Researcher: The target is 3-hydroxyacyl-ACP dehydratase from a Saprospiraceae bacterium: MNTLLQGEEIQSYLPQRPPIVMVDKLWHSDEKETLSGLFISEDNLFVENGHLAEPGIMENIAQTAALRAGYFFKKRNLPVPLGFIGSFKNLEIYALPKIGSDIKTTVTLLHEVMDISVFEGGVFQGDTRIASCEIKIFVMDKTKQND

The starting design is an 89-residue minibinder: VIKIKGDARISKAALKEIQDEAKKDFKNGMSKDDLIREFMRGLYSRMLEDGDDDDDDDDDVIDLPEIAKLLLAFFKRLDISFNPAFVFR

Backbone model:
């Protein structure tokens, strides 16, 4: 399957910049699911002992959620609303991916209530799930205050 | 296997330690990119340590929305443009 975004195209849809960029591909994104990709390079900020460490896994999931928002609104020529990950919970990490490998990460919509969207996060190496979590995203269009 | 129950969060004391170290590193000439890297590594590491805390009413812990506000204010005071992944802008 061909990517929707890759390489430097990612930076047009993601506010994070080097050295803190933990996604490098977008495979799929619709209202229910977003699937990102990342090649684990040896110079990645969160690589330790030849593996992407736990902080890198967390950042990869968080940036997949950010990429969903950026892709959705920018594709529609709309400004990206201010939003926050208000909850990042039940994180389980079963394996840390080695340098030289690829991972794929999903954020999948479970529920929406008012300004809150609840997603399941999943990280995969091939067909193997290596991490899971639940995240809640708050959209702050209704609260236009200085942060 | 690493299992963390409950929400990612950090104690006020731990965040203050990270901020104080970042201020020291900033004064000592650490580059903007290195400062962001070390700050975020410290933050996520501490959130992983504290994430299994059942004391939801503890005034000594803060959640992700409050962390985001404090981070934005902190880096703004240092005149560093930085957008943490848990804040979409």
């Amino acid at each position: 399957m061909n990517t929707l975004l890759q390489g430097e195209e990612i930076q047009s849809y993601l506010p994070q910049r080097p050295p803190i960029v933990m996604v490098d591909k977008l495979w799929h994104s619709d209202e229910k699911e977003t699937l990102s990709g990342l090649f684990i390079s040896e110079d990645n900020l969160f690589v330790e002992n030849g593996h992407l460490a736990e902080p890198g896994i967390m950042e990869n999931i968080a940036q997949t959620a950010a990429l969903r928002a950026g892709y959705f609104f920018k594709k529609r020529n709309l400004p990206v609303p201010l939003g926050f990950i208000g909850s990042f919970k039940n994180l389980e990490i079963y394996a840390l991916p080695k340098i030289g490998s690829d991972i794929k990460t999903t954020v999948t919509l479970l529920h929406e209530v008012m300004d809150i969207s609840v997603f399941e996060g999943g990280v995969f190496q091939g067909d193997t799930r290596i991490a899971s979590c639940e995240i809640k995203i708050f959209v702050m269009d209704k609260t236009k205050q200085n942060d | 296997v690493i299992k963390i129950k409950g929400d990612a969060r950090i104690s006020k004391a731990a965040l203050k330690e990270i901020q104080d170290e970042a201020k020291k590193d900033f004064k000592n000439g650490m580059s903007k990119d290195d400062l962001i890297r070390e700050f975020m590594r410290g933050l996520y590491s501490r959130m992983l340590e504290d994430g299994d805390d059942d004391d939801d009413d503890d005034d000594d812990v803060i959640d992700l929305p409050e962390i985001a506000k404090l981070l934005l204010a902190f880096f703004k005071r240092l005149d560093i443009s930085f957008n943490p992944a848990f804040v979409f802008r």

Where does it sit?

Modeller: The binder's N-terminal stretch pairs backbone to backbone with target residues Phe88 to Ile93. Its second helix lies across target Pro19, Ile20, Leu45 and the helix bearing Glu54, Met58 and Glu59. Its third helix touches the target strand around Gly86, and its C-terminal tail reaches target Gln16, Ala66 and Ile85. All structures and binding effects here are computed, not measured. Residues are the binder's unless I assign them to the target, and the parent is the best design so far.

Researcher: Does the p.Ile2Val/p.Pro84Lys candidate outperform the starting design?

Modeller: No, it is predicted to underperform. In the parent, Ile2 rests on target Glu54 and shares a backbone hydrogen bond with target Ile93, while Pro84 grazes target Gln16. The candidate has no reliable pose. Losing proline's rigidity may unsettle the tail, but the two replacements cannot be separated here.

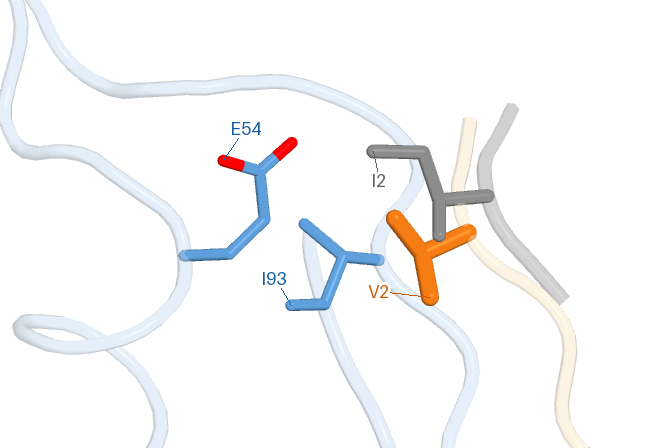
The p.Ile2Val replacement by target Glu54 and Ile93, with the old side chain gray, the new one orange and target residues blue. Throughout, dashed lines are the polar contacts of just the one model drawn; the discussion ignores those that don't recur across predictions.

Researcher: How do you rate p.Arg37Tyr/p.Asn83Trp?

Modeller: Most likely neutral, by the prediction. Arg37 lies against target Leu45. Tyrosine there also reaches target Phe46 and hydrogen bonds to target Glu48 and the Leu45 backbone. In the tail, Trp83 keeps the backbone bond to target Gln16 and adds target Pro15. Some packing further along the tail is lost, perhaps offsetting these gains, and the parent stays.

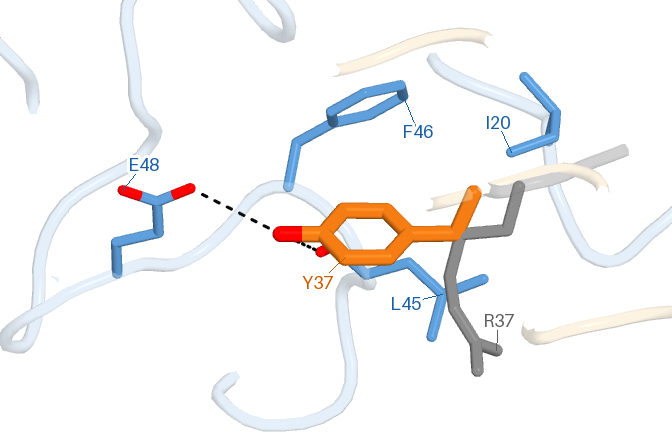
The p.Arg37Tyr replacement near target Leu45, Phe46 and Glu48.

Researcher: Is p.Tyr44Gln/p.Leu72Tyr a good idea or a bad one?

Modeller: A bad one; predicted binding drops sharply. Tyr44, in the second helix, covers target Pro55, Met58 and Glu59 and hydrogen bonds to that glutamate. Glutamine can hydrogen bond but offers no broad ring for packing. That is the likelier cause, although no pose is dependable, and changing Leu72, which has no steady target contact, could disturb the binder's fold.

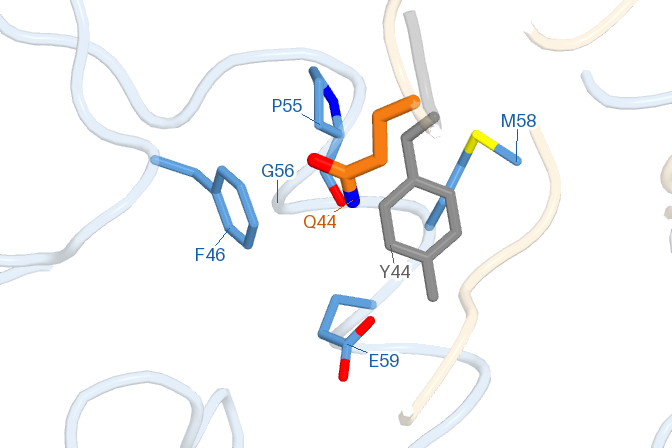
The p.Tyr44Gln variant laid onto the parent's pose, by target Pro55, Met58 and Glu59.

Researcher: Does p.Gly6Tyr/p.Arg41Asn bind more tightly than the parent?

Modeller: No, the prediction is less tightly. Gly6 bonds through its backbone to target Asn90, while Arg41 forms a salt bridge with target Glu48 and a hydrogen bond to the target's Leu45 backbone. A ring might crowd the first spot, and asparagine is short and uncharged for the second. With no trustworthy pose, either explanation remains possible.

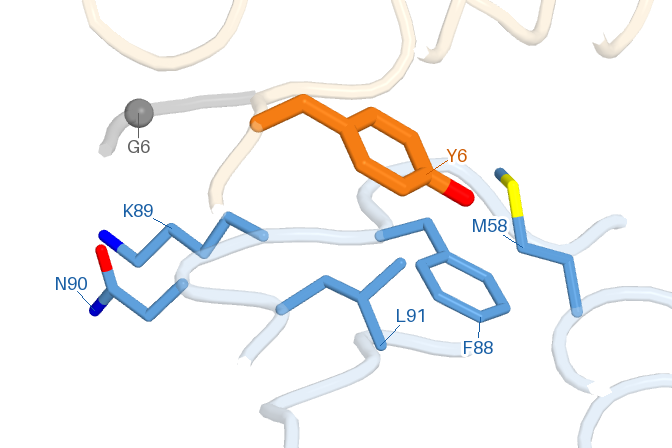
The p.Gly6Tyr variant laid onto the parent's pose, near target Lys89, Asn90 and Leu91.

Researcher: Does p.Gly6Trp/p.Ala8Phe tighten or loosen the modelled complex?

Modeller: It loosens it, and the binder's placement becomes uncertain. Gly6 and Ala8 pair with the backbone of target Asn90 and Phe88, respectively. Both candidates with a ring at position 6 fare worse, suggesting that this stretch needs glycine's small size or flexibility, though each carries a second replacement.

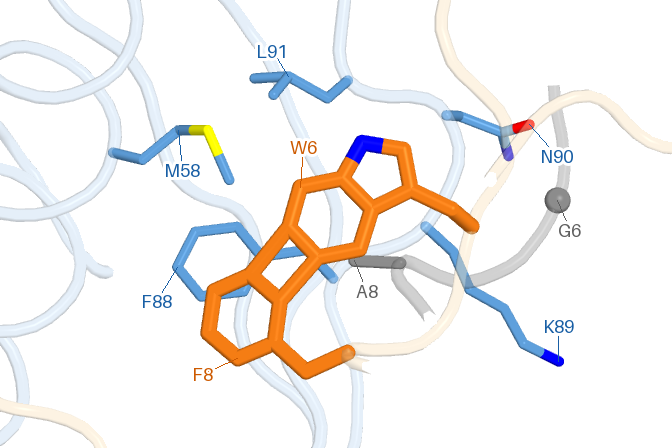
The p.Gly6Trp/p.Ala8Phe replacements beside target Phe88, Asn90 and Leu91.

Researcher: How would p.Leu48Met/p.Ala85Lys change the interaction?

Modeller: It is expected to weaken it greatly. Leu48, in the second helix, leans on target Glu54 and Met58, and Ala85 in the tail tucks against target Ala62 and Gln63. No convincing pose emerges. Methionine is a mild substitute for leucine, so I suspect the long, charged lysine fails to fit where a methyl group sits.

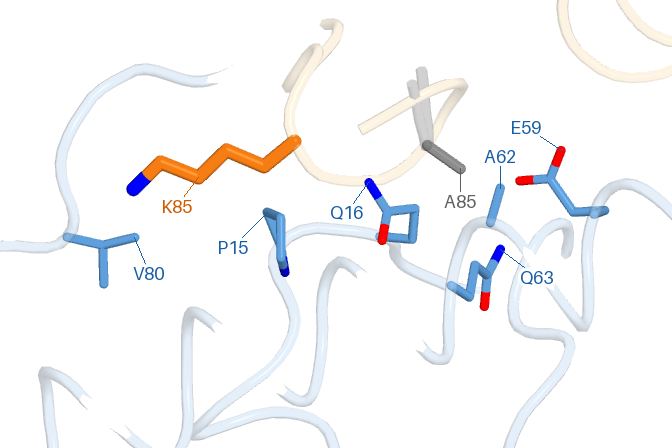
The p.Ala85Lys variant laid onto the parent's pose, by target Glu59, Ala62 and Gln63.

Researcher: Does p.Ile2Tyr/p.Leu48Ile outperform the parent?

Modeller: No, they are predicted to perform alike, so the parent stays. Tyr2 preserves the backbone pairing with target Ile93 and adds a hydrogen bond to target Glu54. Ile48, branched closer to its backbone than leucine, loses steady contact with target Glu54 and Met58. The effects may cancel, or both may be small.

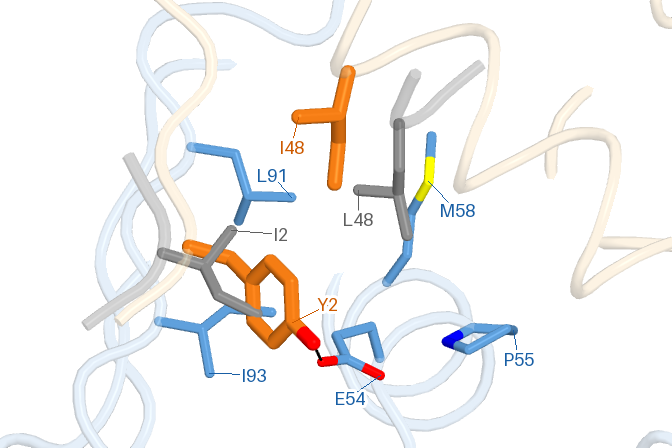
The p.Ile2Tyr/p.Leu48Ile replacements near target Glu54, Met58 and Ile93.

Researcher: What is your rating of p.Asp33Phe/p.Arg89Phe?

Modeller: Probably neutral in the model, and neither is kept. Asp33, in the second helix, touches target Pro19, and phenylalanine extends that contact to target Leu45. The terminal Arg89 lies on target Leu82 and forms a salt bridge with target Asp147. Phe89 instead enters the nonpolar pocket of target Ala66, Gly83, Ile85 and Ile137, which Phe88 occupies in the parent. Phe86 loses its packing and backbone bond with target Ile85, so the tail seems to trade one hold for another.

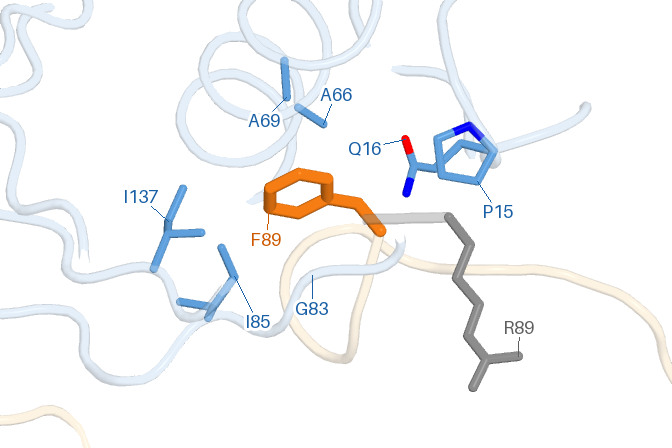
The p.Arg89Phe replacement by target Ala66, Ile85 and Ile137, with the old binder laid onto the new pose.

Researcher: Good idea or bad for binding: p.Ile2Val/p.Ala8Leu?

Modeller: Neither, really. Predicted binding holds steady and the parent remains. Val2 keeps isoleucine's backbone bond and rests on both target Glu54 and Ile93. Leu8 keeps alanine's backbone bond to target Phe88 and adds side-chain packing there. Since valine is tolerated here, suspicion for the first candidate's decline shifts toward Lys84.

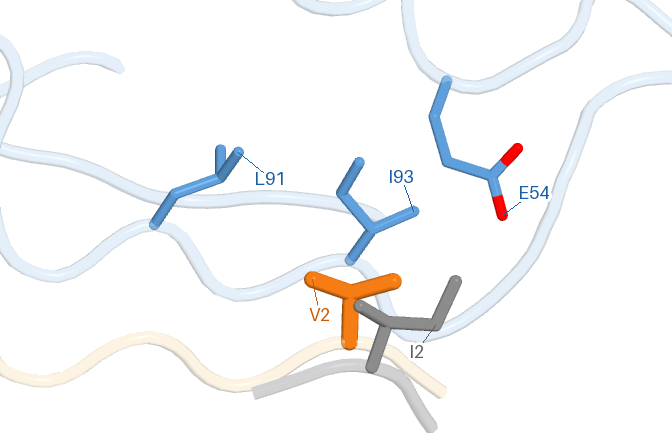
The p.Ile2Val replacement next to target Glu54, Leu91 and Ile93.

Researcher: Would p.Ala8Leu/p.Arg89Val bind more tightly than the parent?

Modeller: Yes, more tightly in the prediction, and it becomes the parent. Leu8 again lies against target Phe88. Val89 gives up arginine's salt bridge and settles among target Ala66, Gly83, Phe84, Ile85 and Ile137, bonding backbone to backbone with that glycine. The binder's Phe88 leaves target Ala66, and Phe86 loses its backbone bond to target Ile85. A compact hydrophobic residue appears to suit this pocket, although valine is never tested without Leu8.

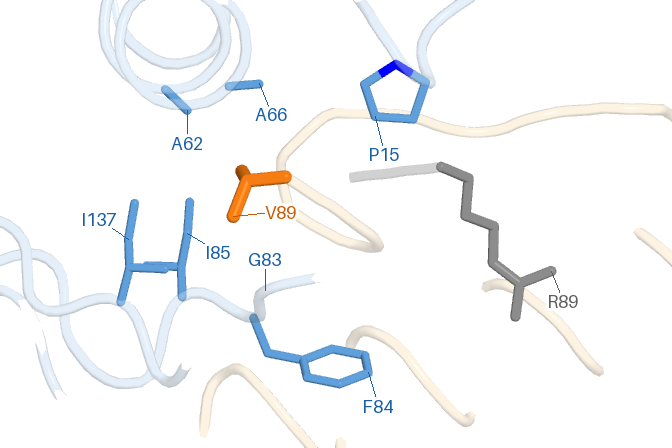
The p.Arg89Val replacement among target Ala66, Gly83, Ile85 and Ile137, with the old binder laid onto the new pose.

Researcher: In the model, is the complex tighter or looser with p.Asp33Phe/p.Arg41Thr?

Modeller: The modelled complex tightens, and both replacements carry forward. Phe33 spans target Pro19 and Leu45, a nonpolar patch that plausibly suits a ring better than aspartate's charge. Thr41 only brushes the target, giving up the salt bridge to target Glu48, so that bridge is evidently dispensable. Phe33 makes the same contacts in an earlier, neutral candidate, so I cannot credit it alone.

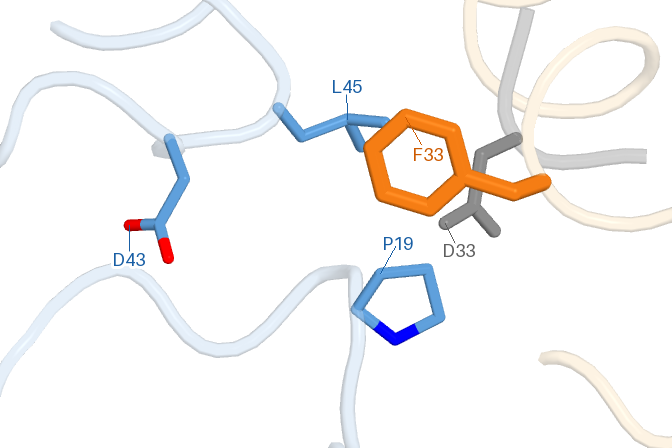
The p.Asp33Phe replacement by target Pro19, Asp43 and Leu45.

Researcher: What would p.Lys5Ala/p.Phe33Gln do to the interaction?

Modeller: It would weaken it, according to the prediction. Position 5 only skims target Asn90 with either side chain. Gln33 still touches target Pro19 but no longer reaches target Leu45, and Pro84 slips off target Ile20. This supports the value of a ring at position 33, without excluding a cost from Ala5.

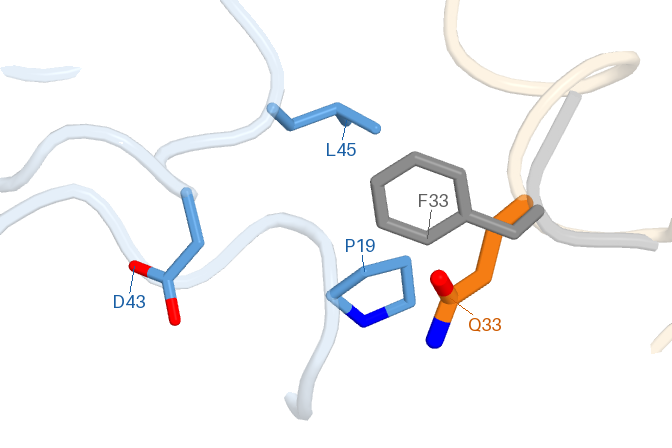
The p.Phe33Gln replacement near target Pro19, Asp43 and Leu45.

Researcher: Does p.Ile2Val/p.Phe86Ile outperform the parent?

Modeller: Yes, it is predicted to, and it takes over as parent. Val2 packs against target Glu54 and Ile93, where the parent's Ile2 has only its backbone bond. Ile86 gives up phenylalanine's contacts with target Met58, Ile85 and Phe88, and its backbone bonds to target Glu59. The smaller residue may let the tail seat better, but the contacts do not settle which replacement matters.

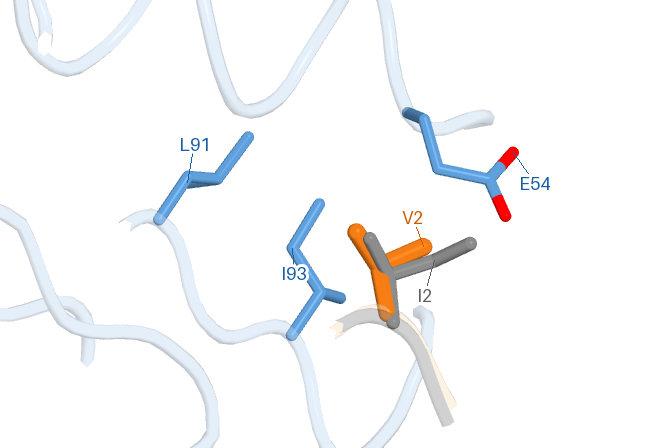
The p.Ile2Val replacement alongside target Glu54, Leu91 and Ile93.

Researcher: How does p.Asp7Glu/p.Pro84Lys rate?

Modeller: Most likely harmful, with a large predicted loss. Asp7 lies on target Ser87 and Lys89 and hydrogen bonds to the target's Phe88 backbone. Glutamate, with the same charge but longer, keeps only the serine contact. Lys84 loses proline's contact with target Ile20, and Phe82 comes away from it too. Both ends of the binder lose contacts, so either replacement could be responsible.

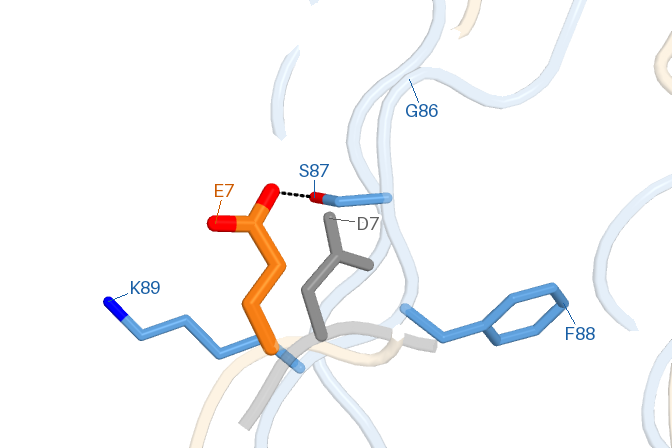
The p.Asp7Glu replacement by target Ser87, Phe88 and Lys89.

Researcher: Is p.Asp7Glu/p.Val87Phe a good or bad idea?

Modeller: A bad idea; computed binding falls steeply. Glu7 touches target Ser87 and Lys89 but again lacks aspartate's bond to the target backbone. Position 87 makes only glancing contact near target Phe84 with either residue, while Pro84 leaves target Ile20. The shared glutamate suggests that length matters at position 7, though the ring may also displace the tail.

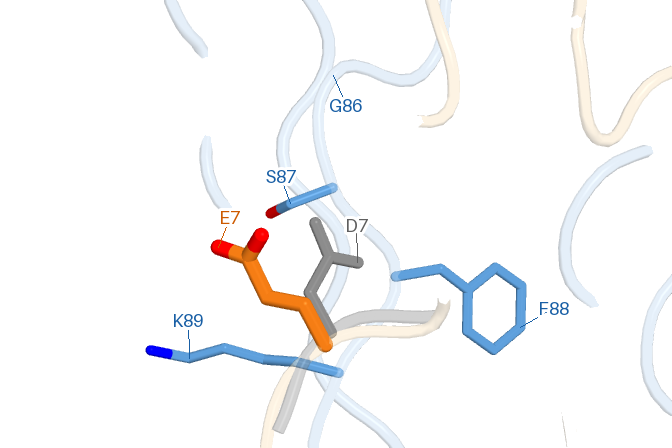
The p.Asp7Glu replacement beside target Gly86, Ser87, Phe88 and Lys89.

Researcher: Does p.Asn83His/p.Pro84Arg bind more tightly than the parent?

Modeller: No, it is predicted to bind far less tightly. His83 loses asparagine's backbone bond to target Gln16, and Arg84 lies by target Gln145, with proline's contact at target Ile20 gone. The tail seems to be rerouted. Tryptophan at 83 is tolerated in an earlier candidate, whereas every candidate lacking Pro84 declines, so the proline is the likelier requirement.

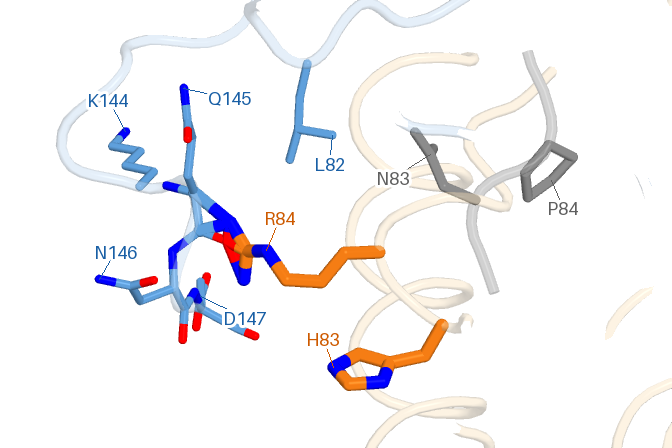
The p.Pro84Arg/p.Asn83His replacements near target Leu82, Gln145 and Asp147, with the old binder laid onto the new pose.

Researcher: Does the modelled complex tighten or loosen with p.Ala85Ser/p.Phe88His?

Modeller: Neither; its predicted strength is about unchanged, and the parent stays. Ser85 keeps the backbone bond to target Glu59 and adds a hydroxyl bond to it, but loses alanine's packing on target Ala62. His88 retains phenylalanine's contacts with target Gln16 and Leu82 while losing target Met140. Both are close in size to what they replace, which may explain the tolerance.

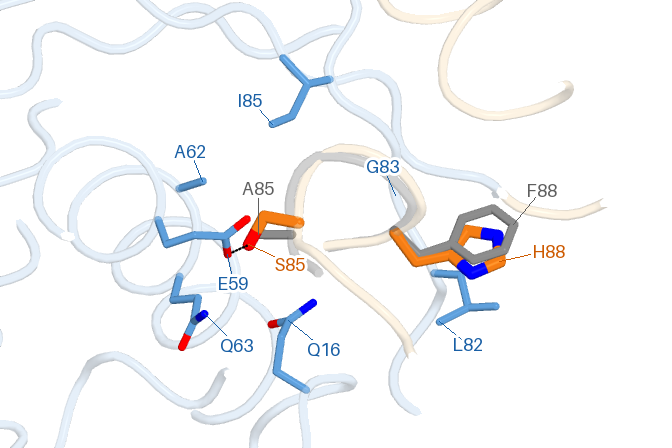
The p.Phe88His/p.Ala85Ser replacements near target Gln16, Glu59, Ala62 and Leu82.

Researcher: How would p.Ile4Val/p.Phe88His affect the interaction?

Modeller: It likely would not change it, going by the prediction, so neither is adopted. Position 4 holds target Leu91 through its backbone, which valine does as well as isoleucine. His88 again keeps target Gln16 and Leu82 but not Met140, so that last contact appears to matter little.

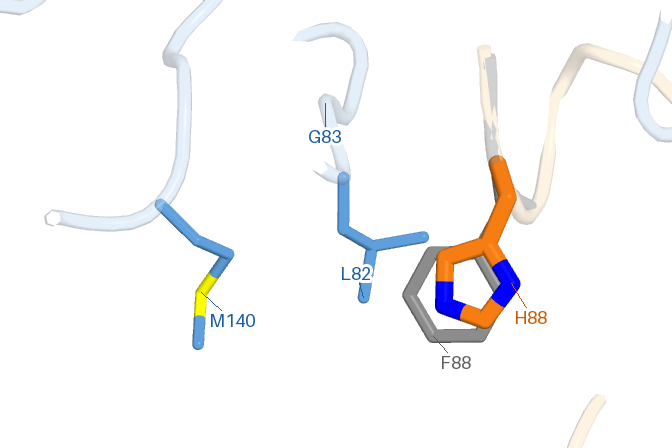
The p.Phe88His replacement by target Leu82, Gly83 and Met140.

Researcher: Does p.Lys3Tyr/p.Gly6Leu outperform the parent?

Modeller: No, it is predicted to underperform badly. Lys3 lies on target Glu92, and Gly6 pairs with target Asn90. In the candidate, Tyr3 takes Val2's place at target Glu54 and Ile93, Lys5 takes Ile4's bond to target Leu91, and Leu6 hardly meets the target. The pairing slips by one residue, plausibly because glycine is gone, though tyrosine may contribute.

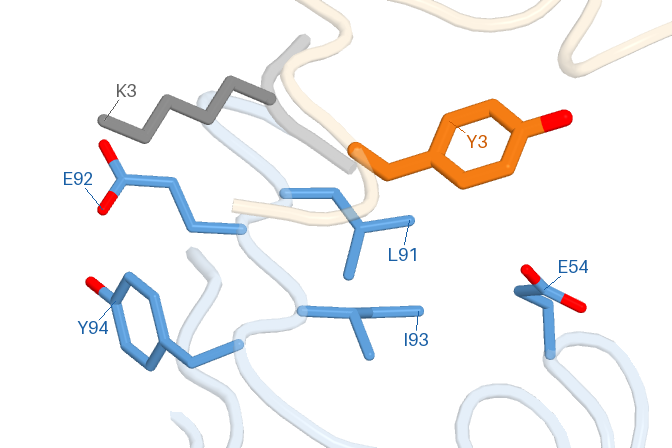
The p.Lys3Tyr replacement near target Glu54, Glu92 and Ile93.

Researcher: Which design comes out best overall?

Modeller: The one carrying p.Ile2Val/p.Ala8Leu/p.Asp33Phe/p.Arg41Thr/p.Phe86Ile/p.Arg89Val. It is predicted to bind far better than the start, with a confidently modelled interface.

Its sequence is: VVKIKGDLRISKAALKEIQDEAKKDFKNGMSKFDLIREFMTGLYSRMLEDGDDDDDDDDDVIDLPEIAKLLLAFFKRLDISFNPAIVFV

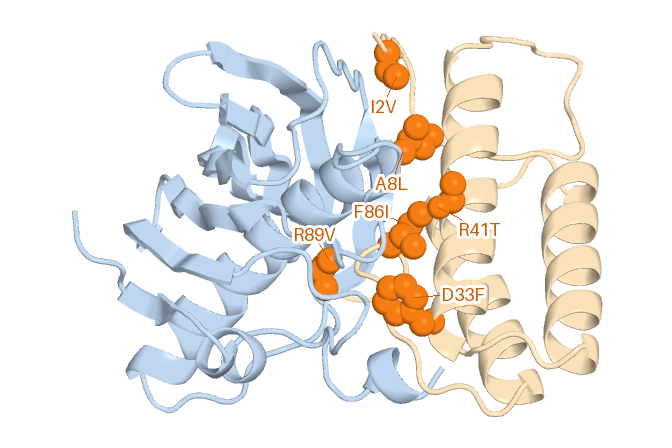
The whole final complex, with the target pale blue, the binder pale orange and side chains that differ from the start as orange spheres.

Researcher: What does this target want from a binder?

Modeller: The predictions favor backbone pairing along target Phe88 to Ile93, with glycine at binder position 6, the short aspartate at 7 and leucine fitting at 8. On the second helix, they favor a ring at 33 over target Pro19 and Leu45, and Tyr44 across target Pro55, Met58 and Glu59. In the tail, they favor Pro84 against target Ile20, a small residue at 85, isoleucine at 86, and a compact hydrophobic residue at 89 for the pocket at target Ala66, Ile85 and Ile137. Positions 2, 4 and 88 allow some variation, and the starting salt bridges at 41 and 89 are expendable.

They disfavor bulk at 6, glutamate at 7, glutamine at 33 or 44, and long, positively charged side chains at 84 or 85. Every replacement comes paired with another, so each of these preferences is an inference.